Mutations in a minibinder against Clupeoidei lymphocyte antigen 86

The binder covers a largely nonpolar surface of lymphocyte antigen 86 from Clupeoidei, formed by several strands and a short helix and edged with charged residues. The starting design is a 91-residue minibinder that meets this surface with its first two helices and nearby loops. All structures and outcomes here reflect a computed view of the interface, not a laboratory measurement.

Target sequence: MALLFMSQAVLLFKATAEQVRWPEHVLCNSPNFQLSYVSCDPFQDVGLTLNPCPDLHSVQVNSSLSLVLNHSIEELYLSLDLIHGDQKPIHYDDSLCLSHLPRFTFCGRRKGELVNHDWPLKIKAIRYIKGQFNAEIRLVNQDGHQIACANVSLNKG

Starting design: DDDDIDDLFEELMRQLQQRADNSDDPEIAQALRALFVFLFMIYGHTDSDRSKAFRQMIEELLEALETTDNPEDLIRKFARIMRRYGISYPQ

This is the structural model for those sequences.
Amino acid sequence: MALLFMSQAVLLFKATAEQVRWPEHVLCNSPNFQLSYVSCDPFQDVGLTLNPCPDLHSVQVNSSLSLVLNHSIEELYLSLDLIHGDQKPIHYDDSLCLSHLPRFTFCGRRKGELVNHDWPLKIKAIRYIKGQFNAEIRLVNQDGHQIACANVSLNKG
Amino acid sequence: DDDDIDDLFEELMRQLQQRADNSDDPEIAQALRALFVFLFMIYGHTDSDRSKAFRQMIEELLEALETTDNPEDLIRKFARIMRRYGISYPQ
Repeated sequence: MALLFMSQAVLLFKATAEQVRWPEHVLCNSPNFQLSYVSCDPFQDVGLTLNPCPDLHSVQVNSSLSLVLNHSIEELYLSLDLIHGDQKPIHYDDSLCLSHLPRFTFCGRRKGELVNHDWPLKIKAIRYIKGQFNAEIRLVNQDGHQIACANVSLNKG
Repeated sequence: DDDDIDDLFEELMRQLQQRADNSDDPEIAQALRALFVFLFMIYGHTDSDRSKAFRQMIEELLEALETTDNPEDLIRKFARIMRRYGISYPQ
């Protein structure tokens, strides 16, 4: 009786989890610059903005990150995979928060706290980028817990 | 002094784009285009604590562009240089 009940509950839980989808967020949609993202974190969306949308003469734009922490970030690691056609992904790792080198004011924040951070992006070189690219960006803490995940799509004319 | 990093990076991106545009091998051209998107993402992410190392990497990549005509050799040289600075790039 209990084993049959638990197996049915597991199947219902899996079906419900597979139905969770986050909306696509369009950051820019001009003829020569299309940028969007979707959260790949099963438990939360992530707020990203880019303002203004770049044009041919843009030098710098303001970007922002907003999320509520599901886990503390005593340490925070960036994992980035650039996916381009059928080629192997290009992978990049970086340390955003270390206990002895907190690079950002949000380093060390606890579960339940808001991270809301703005930074300028130097985008002058974007004029040399052409094509369609996809990236997966993940943030992971000191315990291996995922803090955020975003699948980003860029089309640049 | 450090203001020149942006100029160096822009020159690197310009030269990479020019190499991709001039390549007659579509797979090489696409690899070069993916490379400068990747470098652009890293550059926009770099803070002041890393600016010296990043500047040195850019200078080495620019030298490789100036001294390497074969595009397959160039990609391997870029991968080797970037690996020394902790950046994984498939060959």

Binder helix 1 runs along target K122, K124, A125 and Y128. Helix 2 lays V37, F38, F40 and M41 against a patch that includes target L80, L82, I90, I123, I126, I129 and F133. Each round is compared with the parent, the best design up to that point.

Round 1 combines R14Q, R33K and R50N. Predicted engagement of the target by this variant wanes. In the parent, R14 rests on target Y128, R33 grazes K130 and F133, and R50 forms a salt bridge with D94, although near the like-charged R103. Losing the Y128 contact or the salt bridge could matter, but the variant cannot be placed reliably and no mutation can be singled out. The parent stays.

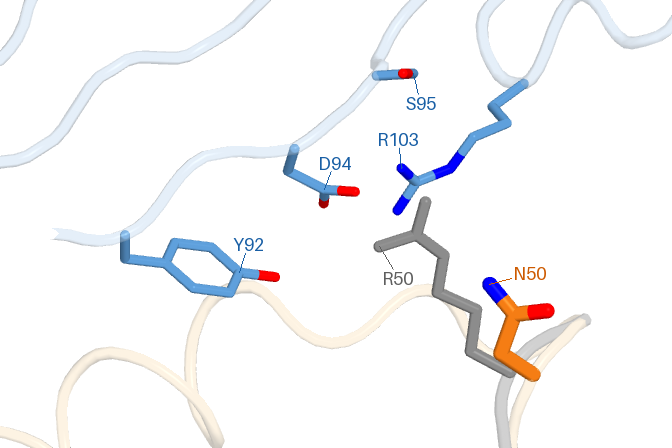
R50N near target Y92, D94, S95 and R103, with the variant laid onto the earlier pose; the old side chain is gray, the new one orange and the target's residues blue. Throughout, dashed lines are the polar contacts of just the one model drawn; the text counts only contacts that most of the models share.

Round 2 tests I87E. Upon this mutation, the complex is predicted to form about as readily. Binder loop residue I87 touches target Y92, whereas the glutamate finds no steady partner. Nearby contacts rearrange, perhaps in compensation: binder L35 reaches target I90, and binder Y89 moves from I90 to L101 and R103. The mutation is not kept.

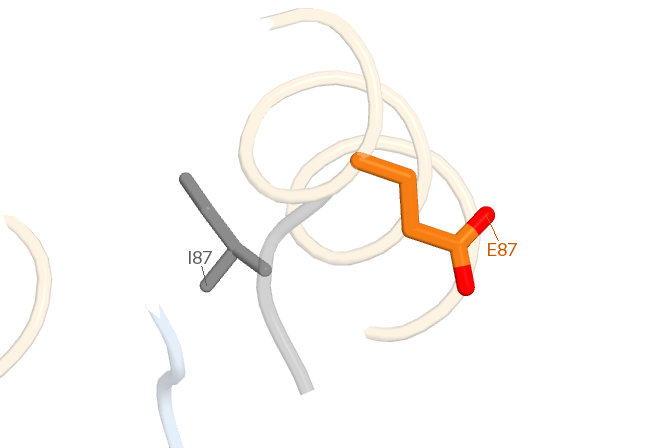
I87E, with the old binder laid onto the new pose and no target residue close enough to be drawn.

Round 3 pairs Q30F with P90N. If both were made, binding would be expected to improve. In helix 2, Q30 touches only target H84, while the phenylalanine spreads over L82, I83, H84 and I90. In the binder's tail, the asparagine gives up the proline's contacts with target K88, P89 and I90 and merely brushes H91. Added nonpolar burial is a possible explanation, but the mutations are not separated. Both are carried forward.

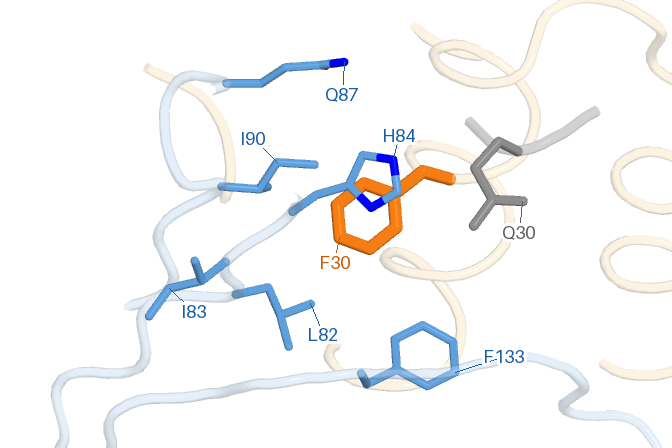
Q30F with target L82, I83, H84, Q87, I90 and F133.

Round 4 tests E27P. Modelled engagement persists essentially unchanged. Glutamate and proline alike only skim target Q87 from helix 2, so the side chain appears to contribute little. E27 remains.

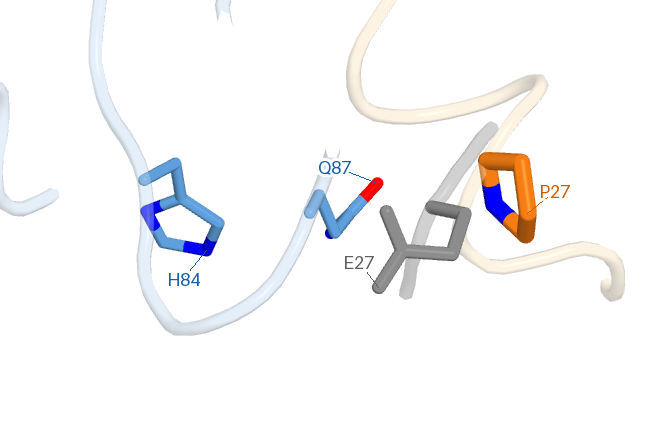
E27P with target H84 and Q87.

Round 5 introduces G44N, upon which the complex is predicted to form more readily. The helix 2 glycine has no lasting contact with the target. Asparagine reaches target L121 and K122 and hydrogen bonds to the K122 backbone. Its amide probably helps by filling a gap while satisfying an exposed main-chain group. The variant becomes the parent.

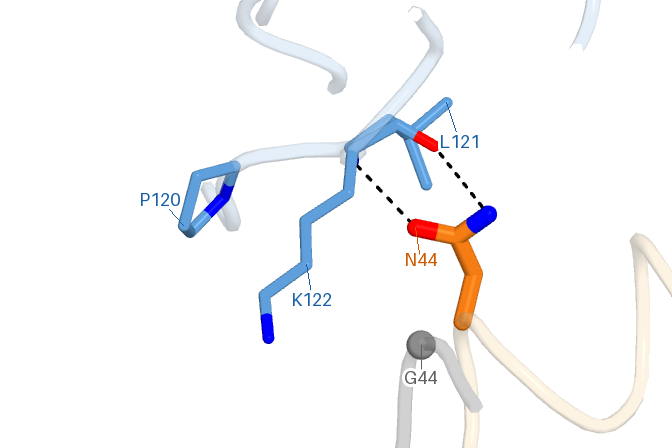
G44N with target P120, L121 and K122.

Round 6 tests F36M. With this mutation, predicted binding improves greatly. In the parent, the helix 2 phenylalanine touches target I129; methionine touches both Y128 and I129. Binder V37 also regains I129 and R50 meets R103, while A34 leaves I90. A flexible, unbranched chain may fit the target helix better than a rigid ring, though these modest shifts do not fully explain so large a gain. M36 is adopted.

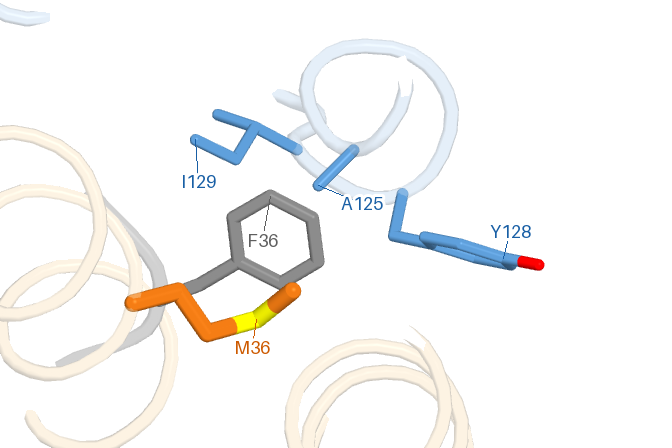
F36M with target A125, Y128 and I129.

Round 7 tests D47A. Engagement of the target is computed to hold about level. Binder loop residue D47 forms a salt bridge with target R103, which alanine hardly reaches. The pair seems dispensable, perhaps because water competes well for charges at the rim. The parent is unchanged.

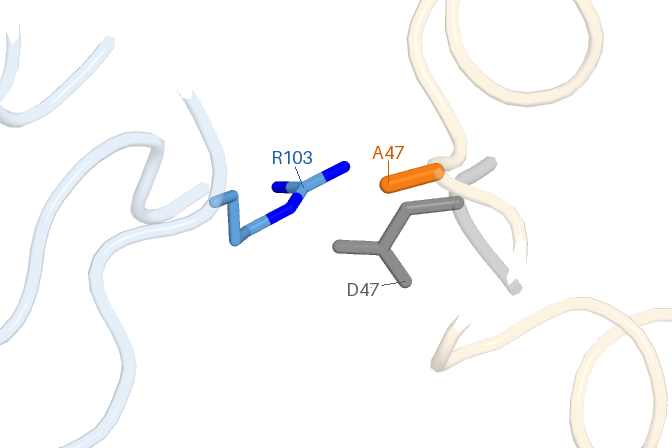
D47A with target R103.

Round 8 makes D49E in the same loop, and the complex is expected to form about as readily. The aspartate has no stable target contact, and the longer glutamate only grazes L101, a nonpolar residue with little to offer a carboxylate. D49 is retained.

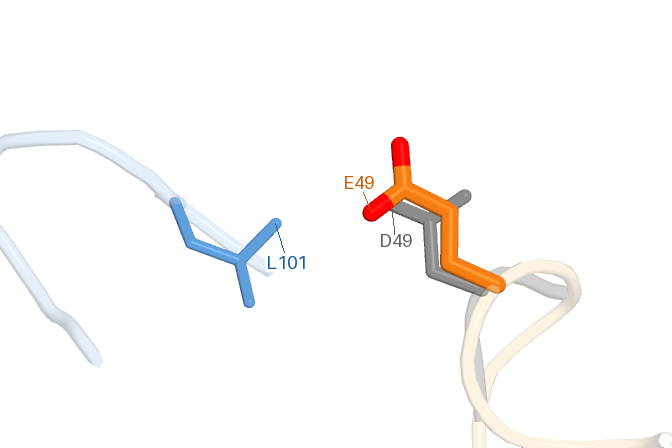
D49E with target L101.

Round 9 tests F30S. If it were made, binding would be expected to improve. By now F30 contacts target H84 and I90, and serine exchanges these for Q87. The binder's E27 gains a backbone hydrogen bond to Q87, A34 returns to H84 and H45 settles against D94, while M36 loses I129, F38 loses L80 and R50 loses R103. A small polar residue may let helix 2 sit more comfortably by the target loop. The ring is evidently unnecessary here, which cautions against crediting it for round 3. S30 is carried forward.

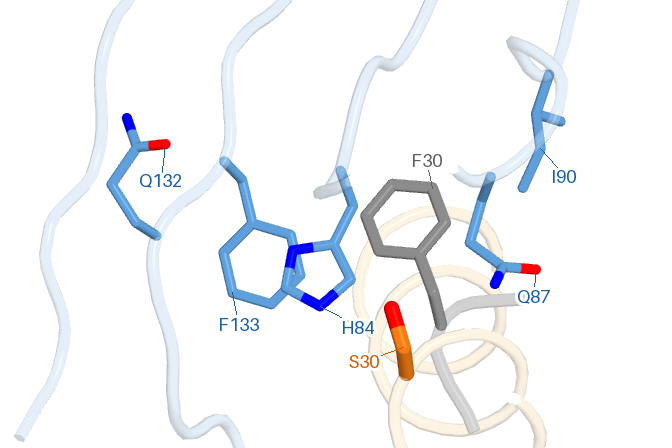
F30S with target H84, Q87, I90, Q132 and F133.

Round 10 combines R33V and M36L. Predicted engagement weakens. Valine keeps the arginine's contact with target F133 and adds H84; leucine keeps the methionine's contact with Y128 and adds I129. Binder M13 also gains A125, so the contacts do not explain the decline. Branched side chains may fit less well, but either mutation could be responsible. Neither is kept.

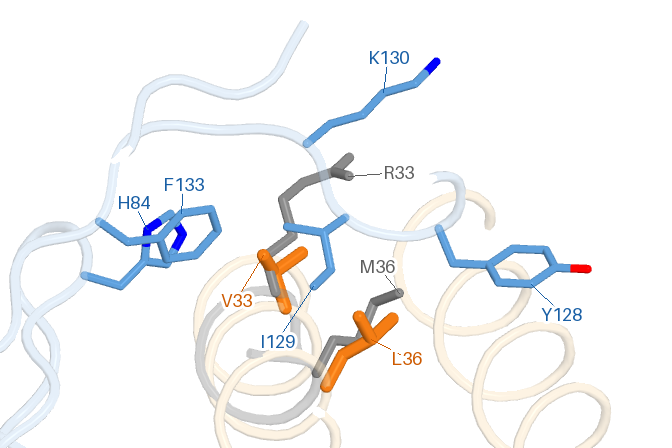
R33V and M36L with target H84, Y128, I129, K130 and F133.

Round 11 tests F38M, upon which the modelled complex forms about as readily. F38 lies against target I90 and Y92, and methionine extends to L80, L82 and H91 as well. The wider reach brings no clear benefit, suggesting that these strands accept either large nonpolar side chain. F38 stays.

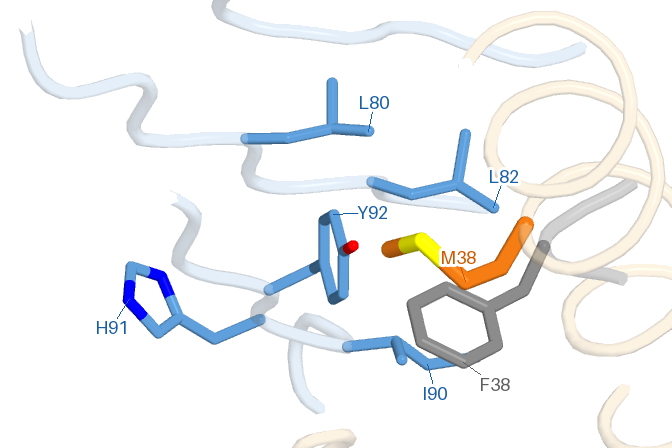
F38M with target L80, L82, I90, H91 and Y92.

Round 12 combines E10Q, A34L and D47S. Together they are predicted to improve binding. In helix 1, glutamine still touches target K124 but lacks the glutamate's salt bridge, and S47 gives up the bridge to R103. Whereas A34 touches only H84, leucine also covers L82, I83 and I90. Binder M41 gains L82 and N90 forms a main-chain hydrogen bond with H91, although H45 loses several contacts. Nonpolar filling by leucine is a plausible cause, but it is not tested alone. All three mutations enter the parent.

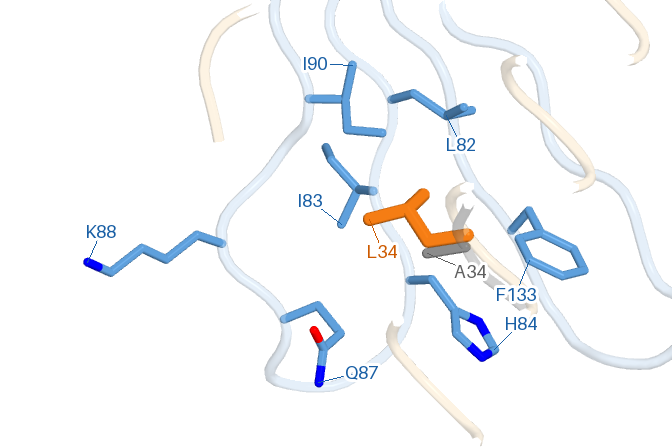
A34L with target L82, I83, H84, Q87, K88, I90 and F133.

Round 13 tests Q17K. Predicted engagement remains much the same. Either side chain lies on target Y128 from helix 1, presumably through its methylene groups. Binder D6 loses its salt bridge with K122 at no evident net cost. Q17 is retained.

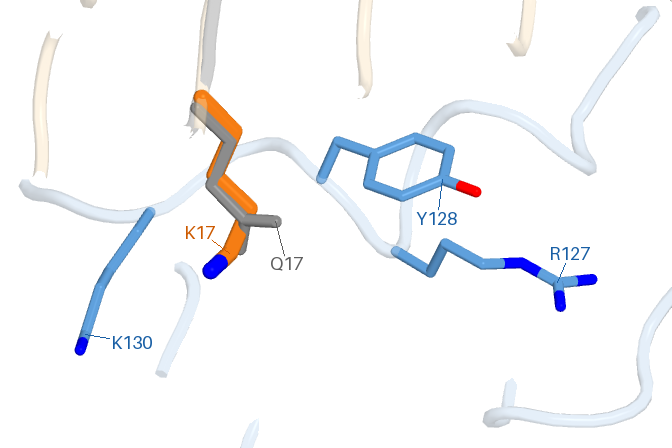
Q17K with target R127, Y128 and K130.

Round 14 combines Q10L, I42V and S88A, and the complex is computed to form about as readily. L10 adds target A125 to the K124 contact, the shorter V42 loses hold of Y92, and A88, like the serine, meets the target only faintly. The effects may be small or may cancel. The parent stays.

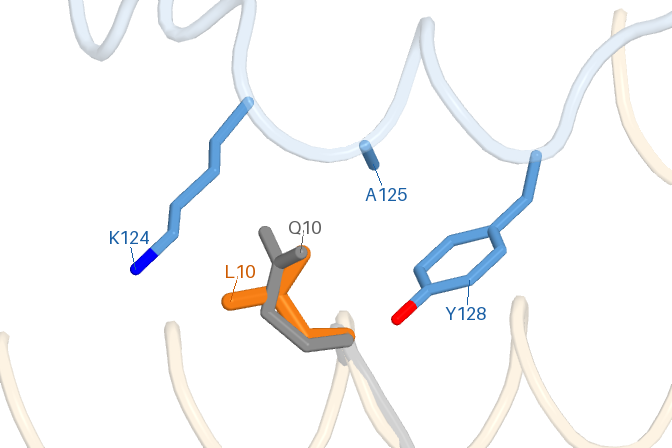
Q10L with target K124, A125 and Y128.

Round 15 pairs M13Y with F40N. If both were made, predicted binding would be severely compromised. F40 nestles among target I123, A125, I126 and I129, whereas asparagine only skims the area. Tyrosine keeps the methionine's contacts with A125 and Y128 but trades I129 for K124, and binder F9, Q10 and R14 lose their contacts. A small amide probably leaves the nonpolar patch unfilled, and the bulky tyrosine may also displace helix 1. Their shares cannot be separated, and both are discarded.

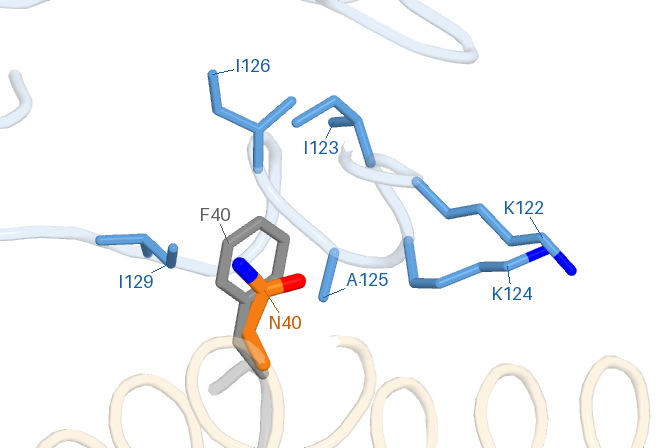
F40N with target K122, I123, K124, A125, I126 and I129.

Round 16 combines Q10V and A31H. Modelled engagement persists about unchanged. Valine touches target K124 as glutamine does, and histidine leans on Q87, which alanine scarcely reaches. Binder S47 gains a hydrogen bond to R103 and M36 regains I129, while M41 loses L82. These exchanges appear to offer no net advantage, and the parent is retained.

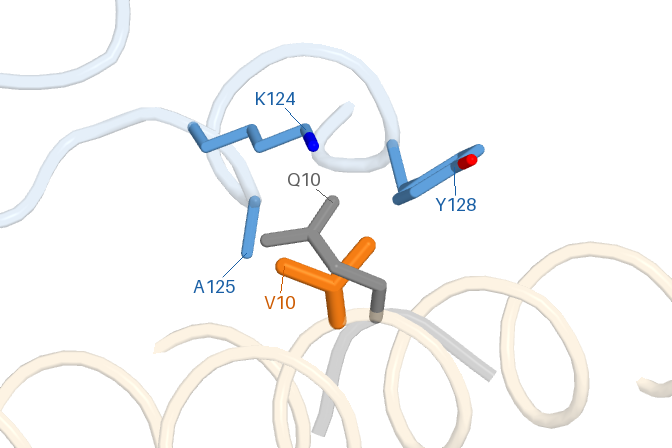
Q10V with target K124, A125 and Y128.

The best design overall comes from round 12. It carries E10Q, Q30S, A34L, F36M, G44N, D47S and P90N, has a confidently modelled interface, and is predicted to bind far better than the start.

Final design: DDDDIDDLFQELMRQLQQRADNSDDPEIASALRLLMVFLFMIYNHTSSDRSKAFRQMIEELLEALETTDNPEDLIRKFARIMRRYGISYNQ

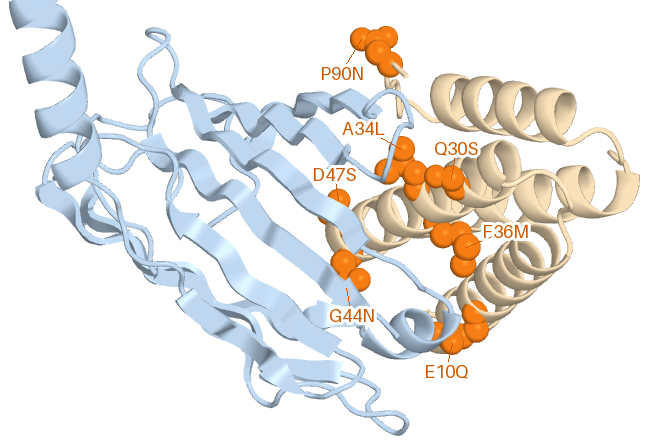
The whole final complex, with the target pale blue, the binder pale orange and side chains that differ from the start as orange spheres.

The predictions favor a nonpolar face on binder helix 2: L34, V37, M41 and phenylalanine or methionine at 38 over the target strands, with F40 against I123, A125, I126 and I129. From helix 1, M13 covers A125, Y128 and I129. The best-supported individual choices are methionine at 36 beside target Y128, asparagine at 44 to bond with the K122 backbone, and serine rather than phenylalanine at 30 near H84 and Q87.

Binder positions 10, 17, 27, 47, 49 and 87 appear tolerant, and the salt bridges to target K124 and R103 seem optional. The predictions disfavor M13Y with F40N above all, and also R33V with M36L and the combination of R14Q, R33K and R50N. Extra contacts alone do not reliably help, and the modelled gains seem to depend on how well each side chain fits its site.